A binder for this site on a MarR family DNA-binding transcriptional regulator from Actinomycetes faced a mixed chemical problem. Helices, strands and loops presented lysine and arginine side chains, which are costly to bury without polar partners, close to nonpolar leucine, valine and alanine.

Target sequence: MHSSDAPEGASPPDKLWSLVTWLVGHVYVDSRRLVTDAFGNSTSRTDLAVLAGLAEYGPVSQAVLGRRLGMNLGDMVAVLKRLEAQAWVTRREDPQDRRRHTIAITDDGAAALDRLEERALAAQAELLEPLSPPQREQLVTLLQTIVGHHRDYRRPEGGASGTPA

Starting nanobody sequence: QVQLQESGGGLVQAGGSLRLSCAASGSISNIYTMGWYRQAPGKQRELVAAINKVGDTTYANSVKGRFTISRDNAANTVYLQMNSLKPEDTAVYYCNVEKAVSKYDDISYWGQGTQVTVSS

This is the structural model for those sequences.
């Protein structure tokens, strides 16, 4: 039995302990720490997302990649510069408009993706250690449902998108 | 619509230094990344260094510690200080700016290129 209980004498107020928005904030903090430890200082969660997207979609424009991943232009450009500096992606002029680029993953990028995925899964296993395998599956399904719902409602009228933290 | 004025290339002995500059003018709103690429004969164009509006920098591994990129936002000018130059740094260096055109999309403008030649 691990000593994973909250410190003696202090627990959150009951009203906060039942709030998903409060709980998710705390889980997010631990998730960031574990992922940072697993990936090191030079690689981020968004690097994994971009490489995974390129591996699945094949060569695509920066705009298409940004829309599919829900990443604004500034964040996408920063990630692509980092990946390009490591030769994990290439940029080629778009044949339809030479001022734009098509982005493609390289063989080195695909190898990096495999390593990052292993590290992400290891960080996830550490985060979810207190949960049984069926509970982990249920958690993933519930989170996918919530994420999917809010992506469907990010249309321009009236919808507000959350800011990723 | 963006005009780029490059300067600073030339011939230098190994171990020497050069400073490149590139000033952007014209429709310069929404320029958020400026940088330098280079292309040696028979090789693909590669990123050398980039800098965003808030001063975050990215460097190719081959130039880290030797090259420094900087940016004057008021003048829309980017500089590349190249120290400890090696013959393998010989290339045409291109200024690049990236201008946002929508939430997800940008376009690039390129300088005409300036030759840097490092003799052994």
């Amino acid at each position: 039995m691990h000593s994973s209980d909250a410190p003696e004498g202090a627990s959150p107020p009951d009203k906060l302990w039942s709030l998903v928005t409060w709980l998710v904030g705390h889980v997010y903090v631990d998730s960031r720490r574990l992922v940072t430890d697993a990936f090191g200082n030079s690689t981020s969660r968004t690097d994994l997302a971009v490489l995974a997207g390129l591996a699945e979609y094949g060569p695509v424009s920066q705009a298409v990649l940004g829309r599919r991943l829900g990443m604004n232009l500034g964040d996408m450009v920063a990630v692509l510069k980092r990946l390009e500096a490591q030769a994990w992606v290439t940029r080629r002029e778009d044949p339809q408009d030479r001022r734009r680029h098509t982005i493609a993953i390289t063989d080195d990028g695909a190898a990096a993706l495999d390593r990052l995925e292993e590290r992400a899964l290891a960080a996830q296993a550490e985060l979810l250690e207190p949960l049984s395998p069926p509970q982990r599956e249920q958690l993933v399904t519930l989170l996918q449902t919530i994420v999917g719902h809010h992506r469907d409602y990010r249309r321009p009228e009236g919808g507000a998108s959350g800011t990723p933290a | 619509q963006v005009q780029l004025q490059e300067s600073g290339g030339g011939l230098v002995q190994a171990g020497g230094s050069l400073r490149l500059s590139c000033a952007a003018s014209g429709s310069i709103s929404n320029i958020y990344t400026m940088g330098w690429y280079r292309q040696a004969p028979g090789k693909q164009r590669e990123l050398v260094a980039a800098i965003n509006k808030v001063g975050d920098t990215t460097y190719a591994n081959s130039v880290k510690g030797r090259f420094t990129i900087s940016r004057d936002n008021a003048a829309n000018t980017v500089y590349l200080q190249m120290n400890s130059l090696k013959p393998e740094d010989t290339a045409v260096y291109y200024c690049n700016v990236e201008k946002a055109v929508s939430k997800y999309d940008d376009i690039s403008y390129w300088g005409q290129g300036t030759q840097v030649t490092v003799s052994s």

All structures and outcomes came from computational prediction, and none was confirmed by experiment. Numbering ran sequentially along each chain rather than by an antibody scheme. Every change was made in the binder, and each mutant was built on and compared with the incumbent, the best design up to that point.

## Mutant 1: S108R

Per the model, S108R probably lowered affinity sharply. In CDR3, S108 had formed a backbone-to-backbone hydrogen bond with target R99. The mutant could not be placed reliably, but a long cation may have been unwelcome beside this basic loop.

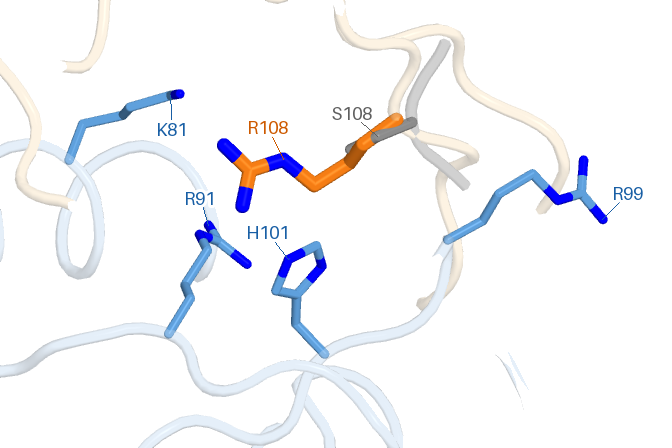
S108R with target K81, R91, R99 and H101, showing the old side chain in gray, the new one in orange and target residues in blue. The close-ups each come from a single predicted structure, whose polar contacts are dashed; the description keeps to bonds found in a majority of the models.

## Mutant 2: E98Q+S102I

For E98Q+S102I, both in CDR3, the predicted consequence was much poorer binding. E98 had made salt bridges to target K81 and R91, whereas S102 only grazed target L73. No dependable complex emerged. Loss of the carboxylate was a plausible cause, although the changes were not tested separately.

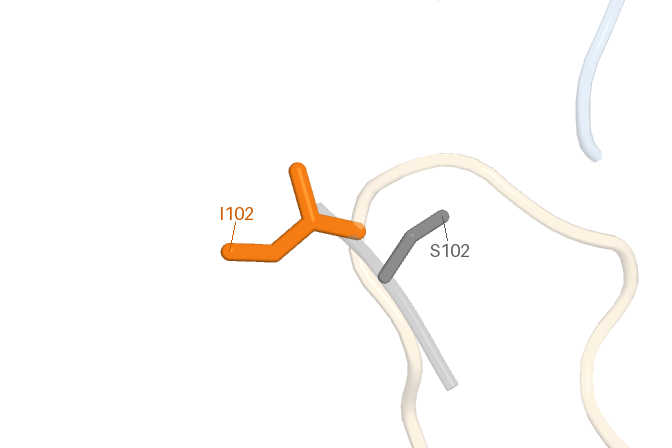
S102I overlaid on the incumbent's pose, with no target residue near enough to be drawn.

## Mutant 3: N96R

With N96R, the binder likely ranked far below the incumbent. N96, at the base of CDR3, had lain at the edge of contact with target K81. The mutant's position was uncertain; arginine could have both crowded and repelled the lysine.

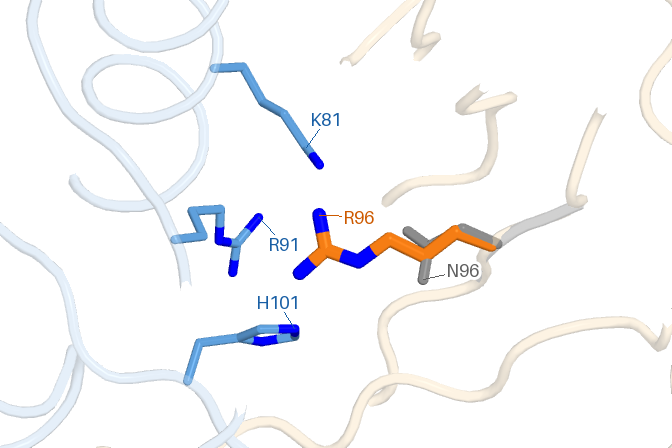
N96R overlaid on the incumbent's pose, with target K81, R91 and H101.

## Mutant 4: D105Q

Incorporating D105Q was predicted to reduce affinity greatly. D105 in CDR3 had rested against target A63 and formed a salt bridge with target R100. A neutral amide cannot preserve that charge pair, which may explain why no convincing binding mode was found.

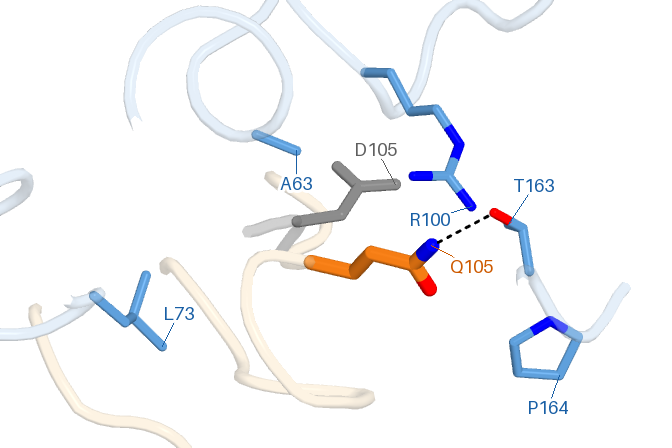
D105Q with target A63, L73, R100, T163 and P164.

## Mutant 5: D106N

In the D106N mutant, modelled binding was stronger than in the incumbent. Like the aspartate, this CDR3 asparagine hydrogen-bonded to target Q62 and lay against target L73. Neither partner is charged, so a neutral side chain may have been cheaper to bury.

The wider interface also shifted. Binder N96 and S108 gained hydrogen bonds to target K81 and R91, respectively, and binder E98 settled against target K81. Binder Y32 left target V77, binder T58 left target K81, and binder K103 lost its backbone hydrogen bond to target L73. D106N was carried forward.

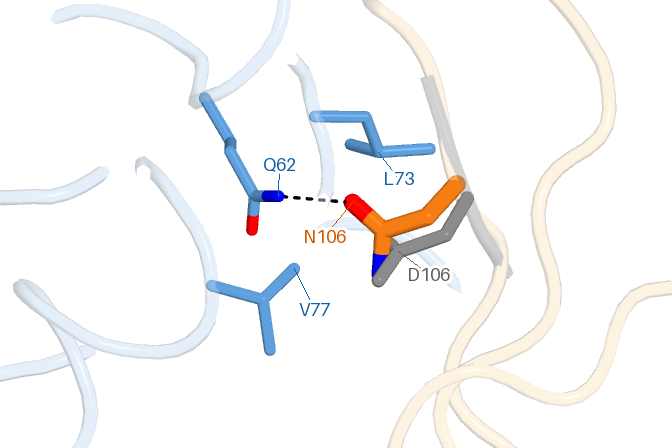
D106N with target Q62, L73 and V77.

## Mutant 6: D105E

The model indicated that D105E probably lowered affinity. Glutamate kept the contact with target A63 and the salt bridge to target R100, and additionally packed against that arginine. These contacts did not explain the decline, though the longer side chain may have fitted less comfortably.

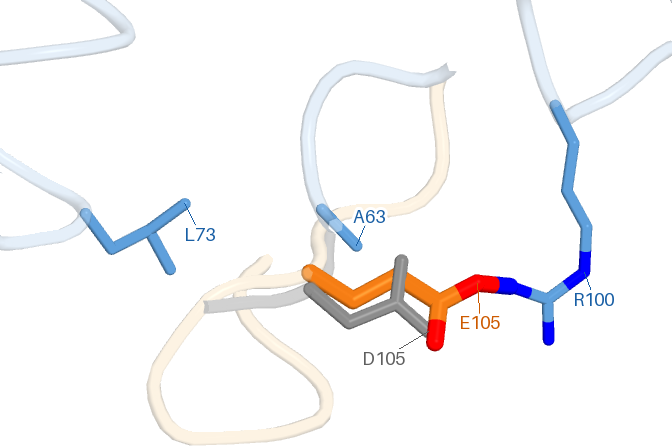
D105E with target A63, L73 and R100.

## Mutant 7: T33A

The computed consequence of T33A was improved binding. T33 in CDR1 had brushed target V77 and K81, while alanine brushed only V77. Such faint contacts offered no clear explanation, but trimming the side chain may have left the lysine more room. T33A joined D106N in the incumbent.

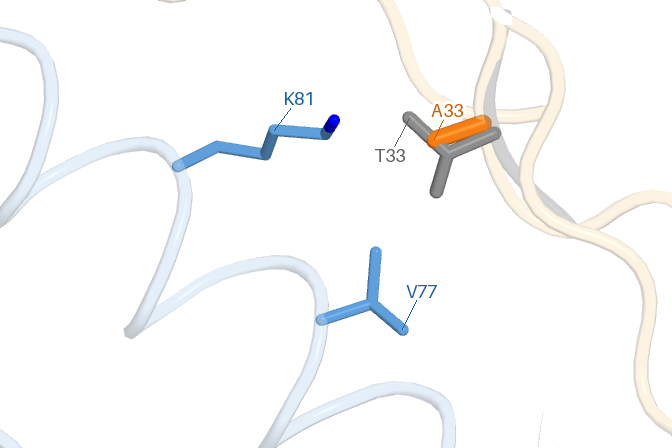
T33A with target V77 and K81.

## Mutant 8: N96A+S108N

With N96A+S108N, the binder was expected to fall far below the incumbent. N96 had hydrogen-bonded to target K81, and S108 to target R91 and the backbone of target R99. The mutant lacked a trustworthy pose. Alanine removed a polar partner for the lysine and asparagine altered the reach of position 108, so either could have been responsible.

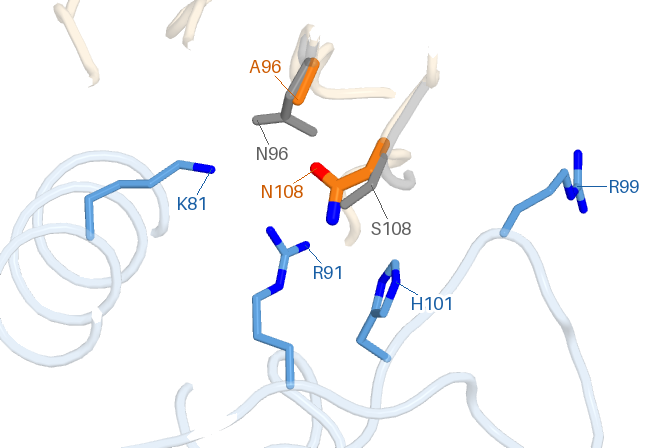
N96A+S108N overlaid on the incumbent's pose, with target K81, R91, R99 and H101.

## Mutant 9: A50W+N106R

Introducing A50W+N106R cut predicted affinity severely. A50 in CDR2 had sat against target K81, and N106 had engaged target Q62 and L73. The model could not settle on a complex. Bulk beside the lysine and added positive charge on a basic surface were both possible liabilities.

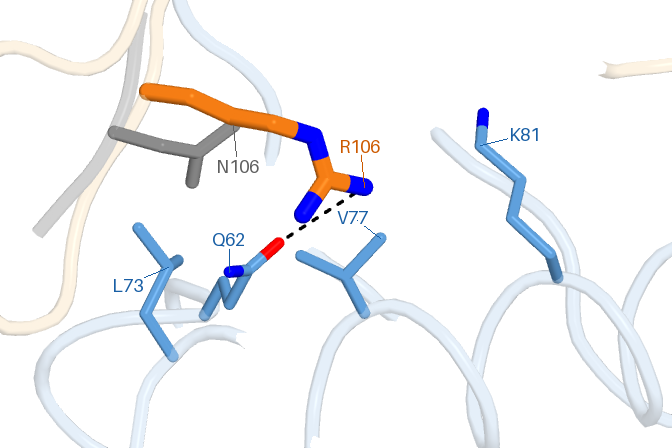
N106R with target Q62, L73, V77 and K81.

## Mutant 10: D105N

In the D105N mutant, computed binding was much weaker than in the incumbent, and the pose became unreliable. Asparagine nearly matches the shape of the aspartate that had touched target A63 and paired with target R100. The result therefore suggested that the charge itself mattered.

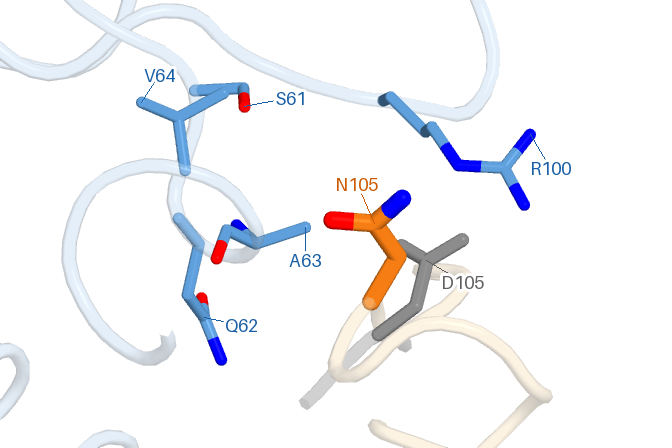
D105N overlaid on the incumbent's pose, with target S61, Q62, A63, V64 and R100.

## Mutant 11: D105Q

According to the model, D105Q, now on the D106N+T33A background, probably weakened binding greatly. Again no credible pose was obtained. Both amides had fared far worse than their incumbents, whereas glutamate incurred a smaller penalty, consistent with a need for an acid opposite target R100.

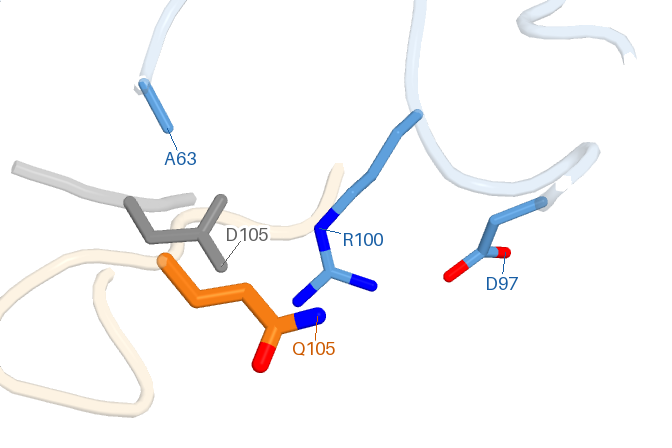
D105Q overlaid on the incumbent's pose, with target A63, D97 and R100.

## Mutant 12: A50M

For A50M, the predicted result was markedly worse binding. Methionine packed against target K81, as alanine had, so the contacts alone did not account for the loss. Space beside the lysine may have been limited, an interpretation also compatible with the earlier mutant containing A50W.

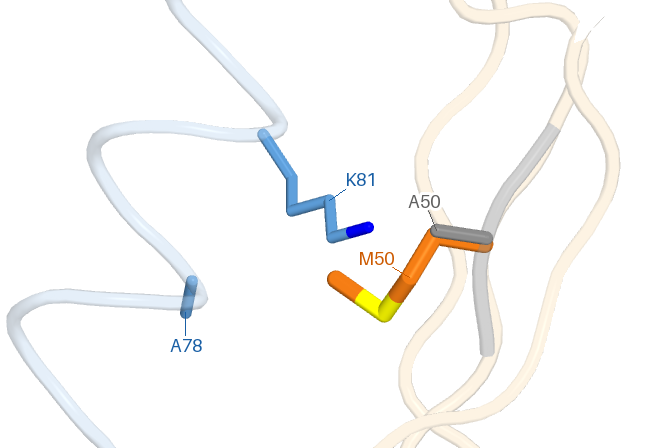
A50M with target A78 and K81.

## Mutant 13: A100V

With A100V, the binder likely ranked below the incumbent. Valine turned a marginal CDR3 contact with target L73 into real packing, and binder K103 regained its backbone hydrogen bond to that leucine. However, binder Y32 moved from target L73 to V77, and binder E98 lost its packing on target V77. The added bulk seemed to disturb its neighbours more than it helped.

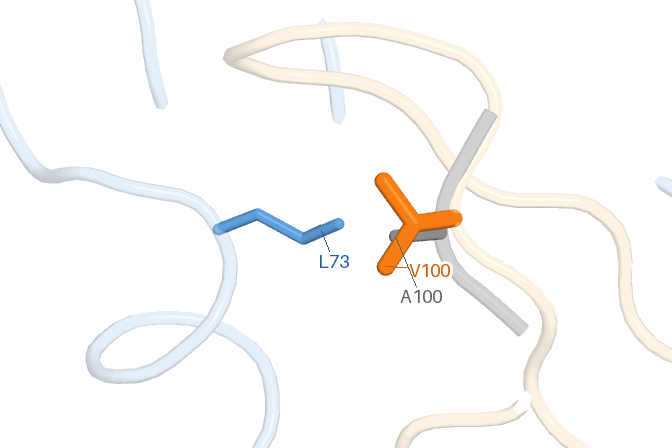
A100V with target L73.

## Mutant 14: E98Y

Incorporating E98Y was expected to reduce affinity drastically. The glutamate had lain against target V77 and K81 while forming salt bridges with target K81 and R91. No reliable arrangement was found with tyrosine, whose neutral ring presumably could not offset those positive charges.

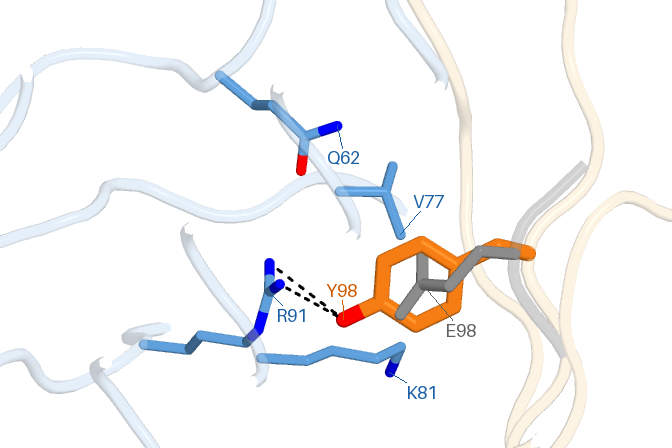
E98Y with target Q62, V77, K81 and R91.

## Mutant 15: I107V

In the I107V mutant, predicted binding was about as strong as in the incumbent. Both CDR3 side chains packed against target R99 and R100, so the extra carbon of isoleucine appeared dispensable. The incumbent was retained.

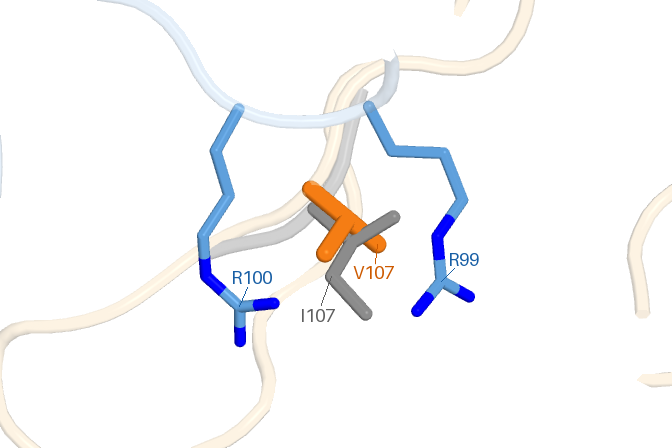
I107V with target R99 and R100.

## Mutant 16: Y32L+N106Y

Per the model, Y32L+N106Y probably boosted affinity. In CDR1, Y32 had contacted target L73 and G74, whereas leucine contacted L73 and V77. At binder position 106, tyrosine gave up target L73, packed against target Q62 and V77, and held Q62 through a hydrogen bond involving backbone. Binder Y104 also gained packing on target G70, as did binder D105 on target R100.

Better nonpolar coverage of target V77 offered a reasonable explanation, but neither change could be credited alone. Both were carried forward.

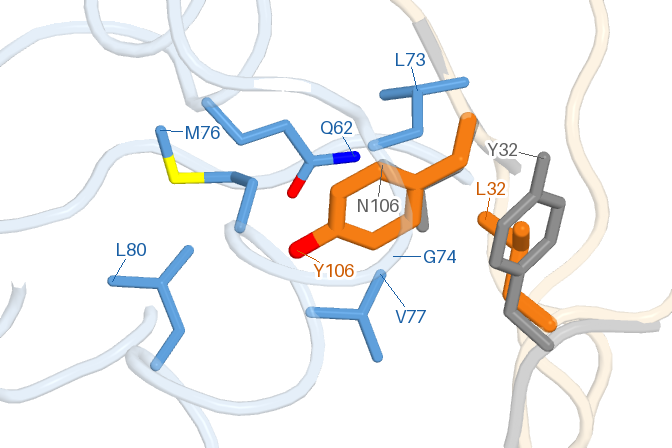
Y32L+N106Y with target Q62, L73, G74, M76, V77 and L80.

## Mutant 17: E98L+Y106S

The modelled consequence of E98L+Y106S was far poorer binding. Leucine kept only the contact with target V77, losing the salt bridges to target K81 and R91. Serine hydrogen-bonded to target Q62 and touched L73, but lacked the ring's packing on Q62 and V77. Binder L32 also withdrew from target V77, binder Y104 from target G70, and binder N96 from its hydrogen bond with target K81. The outcome matched the other replacements of E98, although the serine may have contributed.

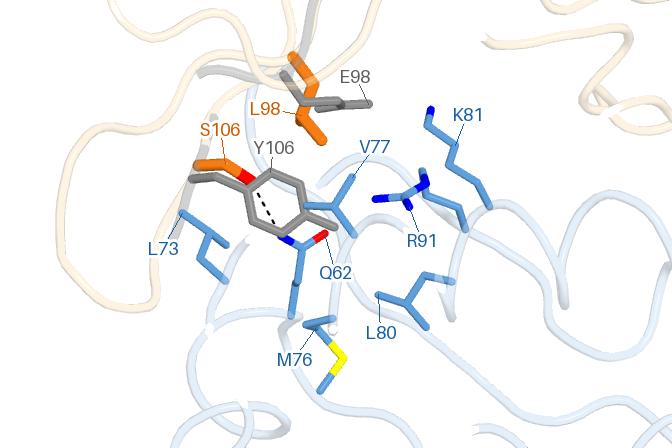
E98L+Y106S with target Q62, L73, M76, V77, L80, K81 and R91.

## Mutant 18: I107Y

With I107Y, the binder likely ranked alongside the incumbent. Tyrosine preserved the packing on target R99 and R100 and added a hydrogen bond to R99. Binder D105 and S108 gained hydrogen bonds to target Q62 and H101, respectively, and binder Y109 reached target R99, while binder Y104 left target G70. The richer contacts brought no clear predicted advantage, and isoleucine was kept.

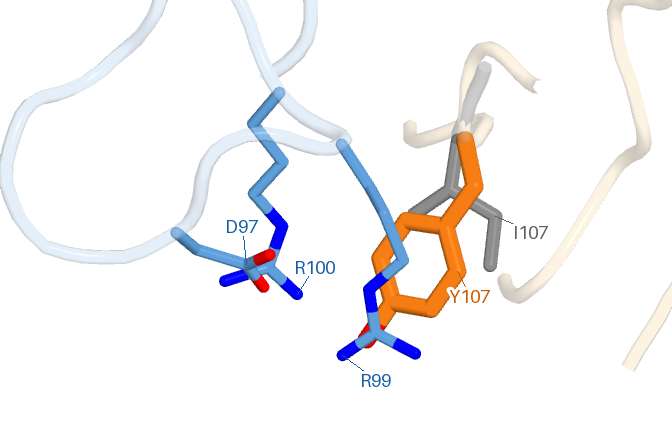
I107Y with target D97, R99 and R100.

## The resulting design

Mutant 16 was the best design overall, differing from the start by Y32L+T33A+D106Y. It was predicted to bind far better than the starting nanobody, with moderate confidence in the modelled interface.

Final nanobody sequence: QVQLQESGGGLVQAGGSLRLSCAASGSISNILAMGWYRQAPGKQRELVAAINKVGDTTYANSVKGRFTISRDNAANTVYLQMNSLKPEDTAVYYCNVEKAVSKYDYISYWGQGTQVTVSS

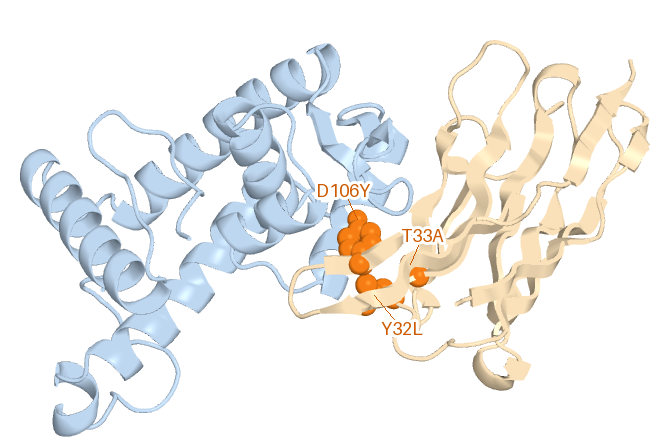
The final complex, with the target in pale blue, the binder in pale orange and side chains that differ from the start as orange spheres.

The predictions favored acids placed directly against the target's basic residues: binder E98 at target K81 and R91, and binder D105 at target R100, where aspartate outperformed glutamate. Compact polar groups accompanied them, with binder N96 at target K81 and binder S108 at target R91 and the R99 backbone. Binder Y37 and L47 in the framework and Y104 in CDR3 also lined the interface but were never varied.

Around target Q62, L73 and V77, the predictions favored uncharged side chains, best represented by binder L32 and Y106 together. Small residues were preferred at binder positions 33, 50 and 100, while position 107 accepted isoleucine, valine or tyrosine. The changes to avoid, on this computed evidence, were removing the acid at binder position 98 or 105, introducing arginine near the basic patch, and adding bulk beside target K81.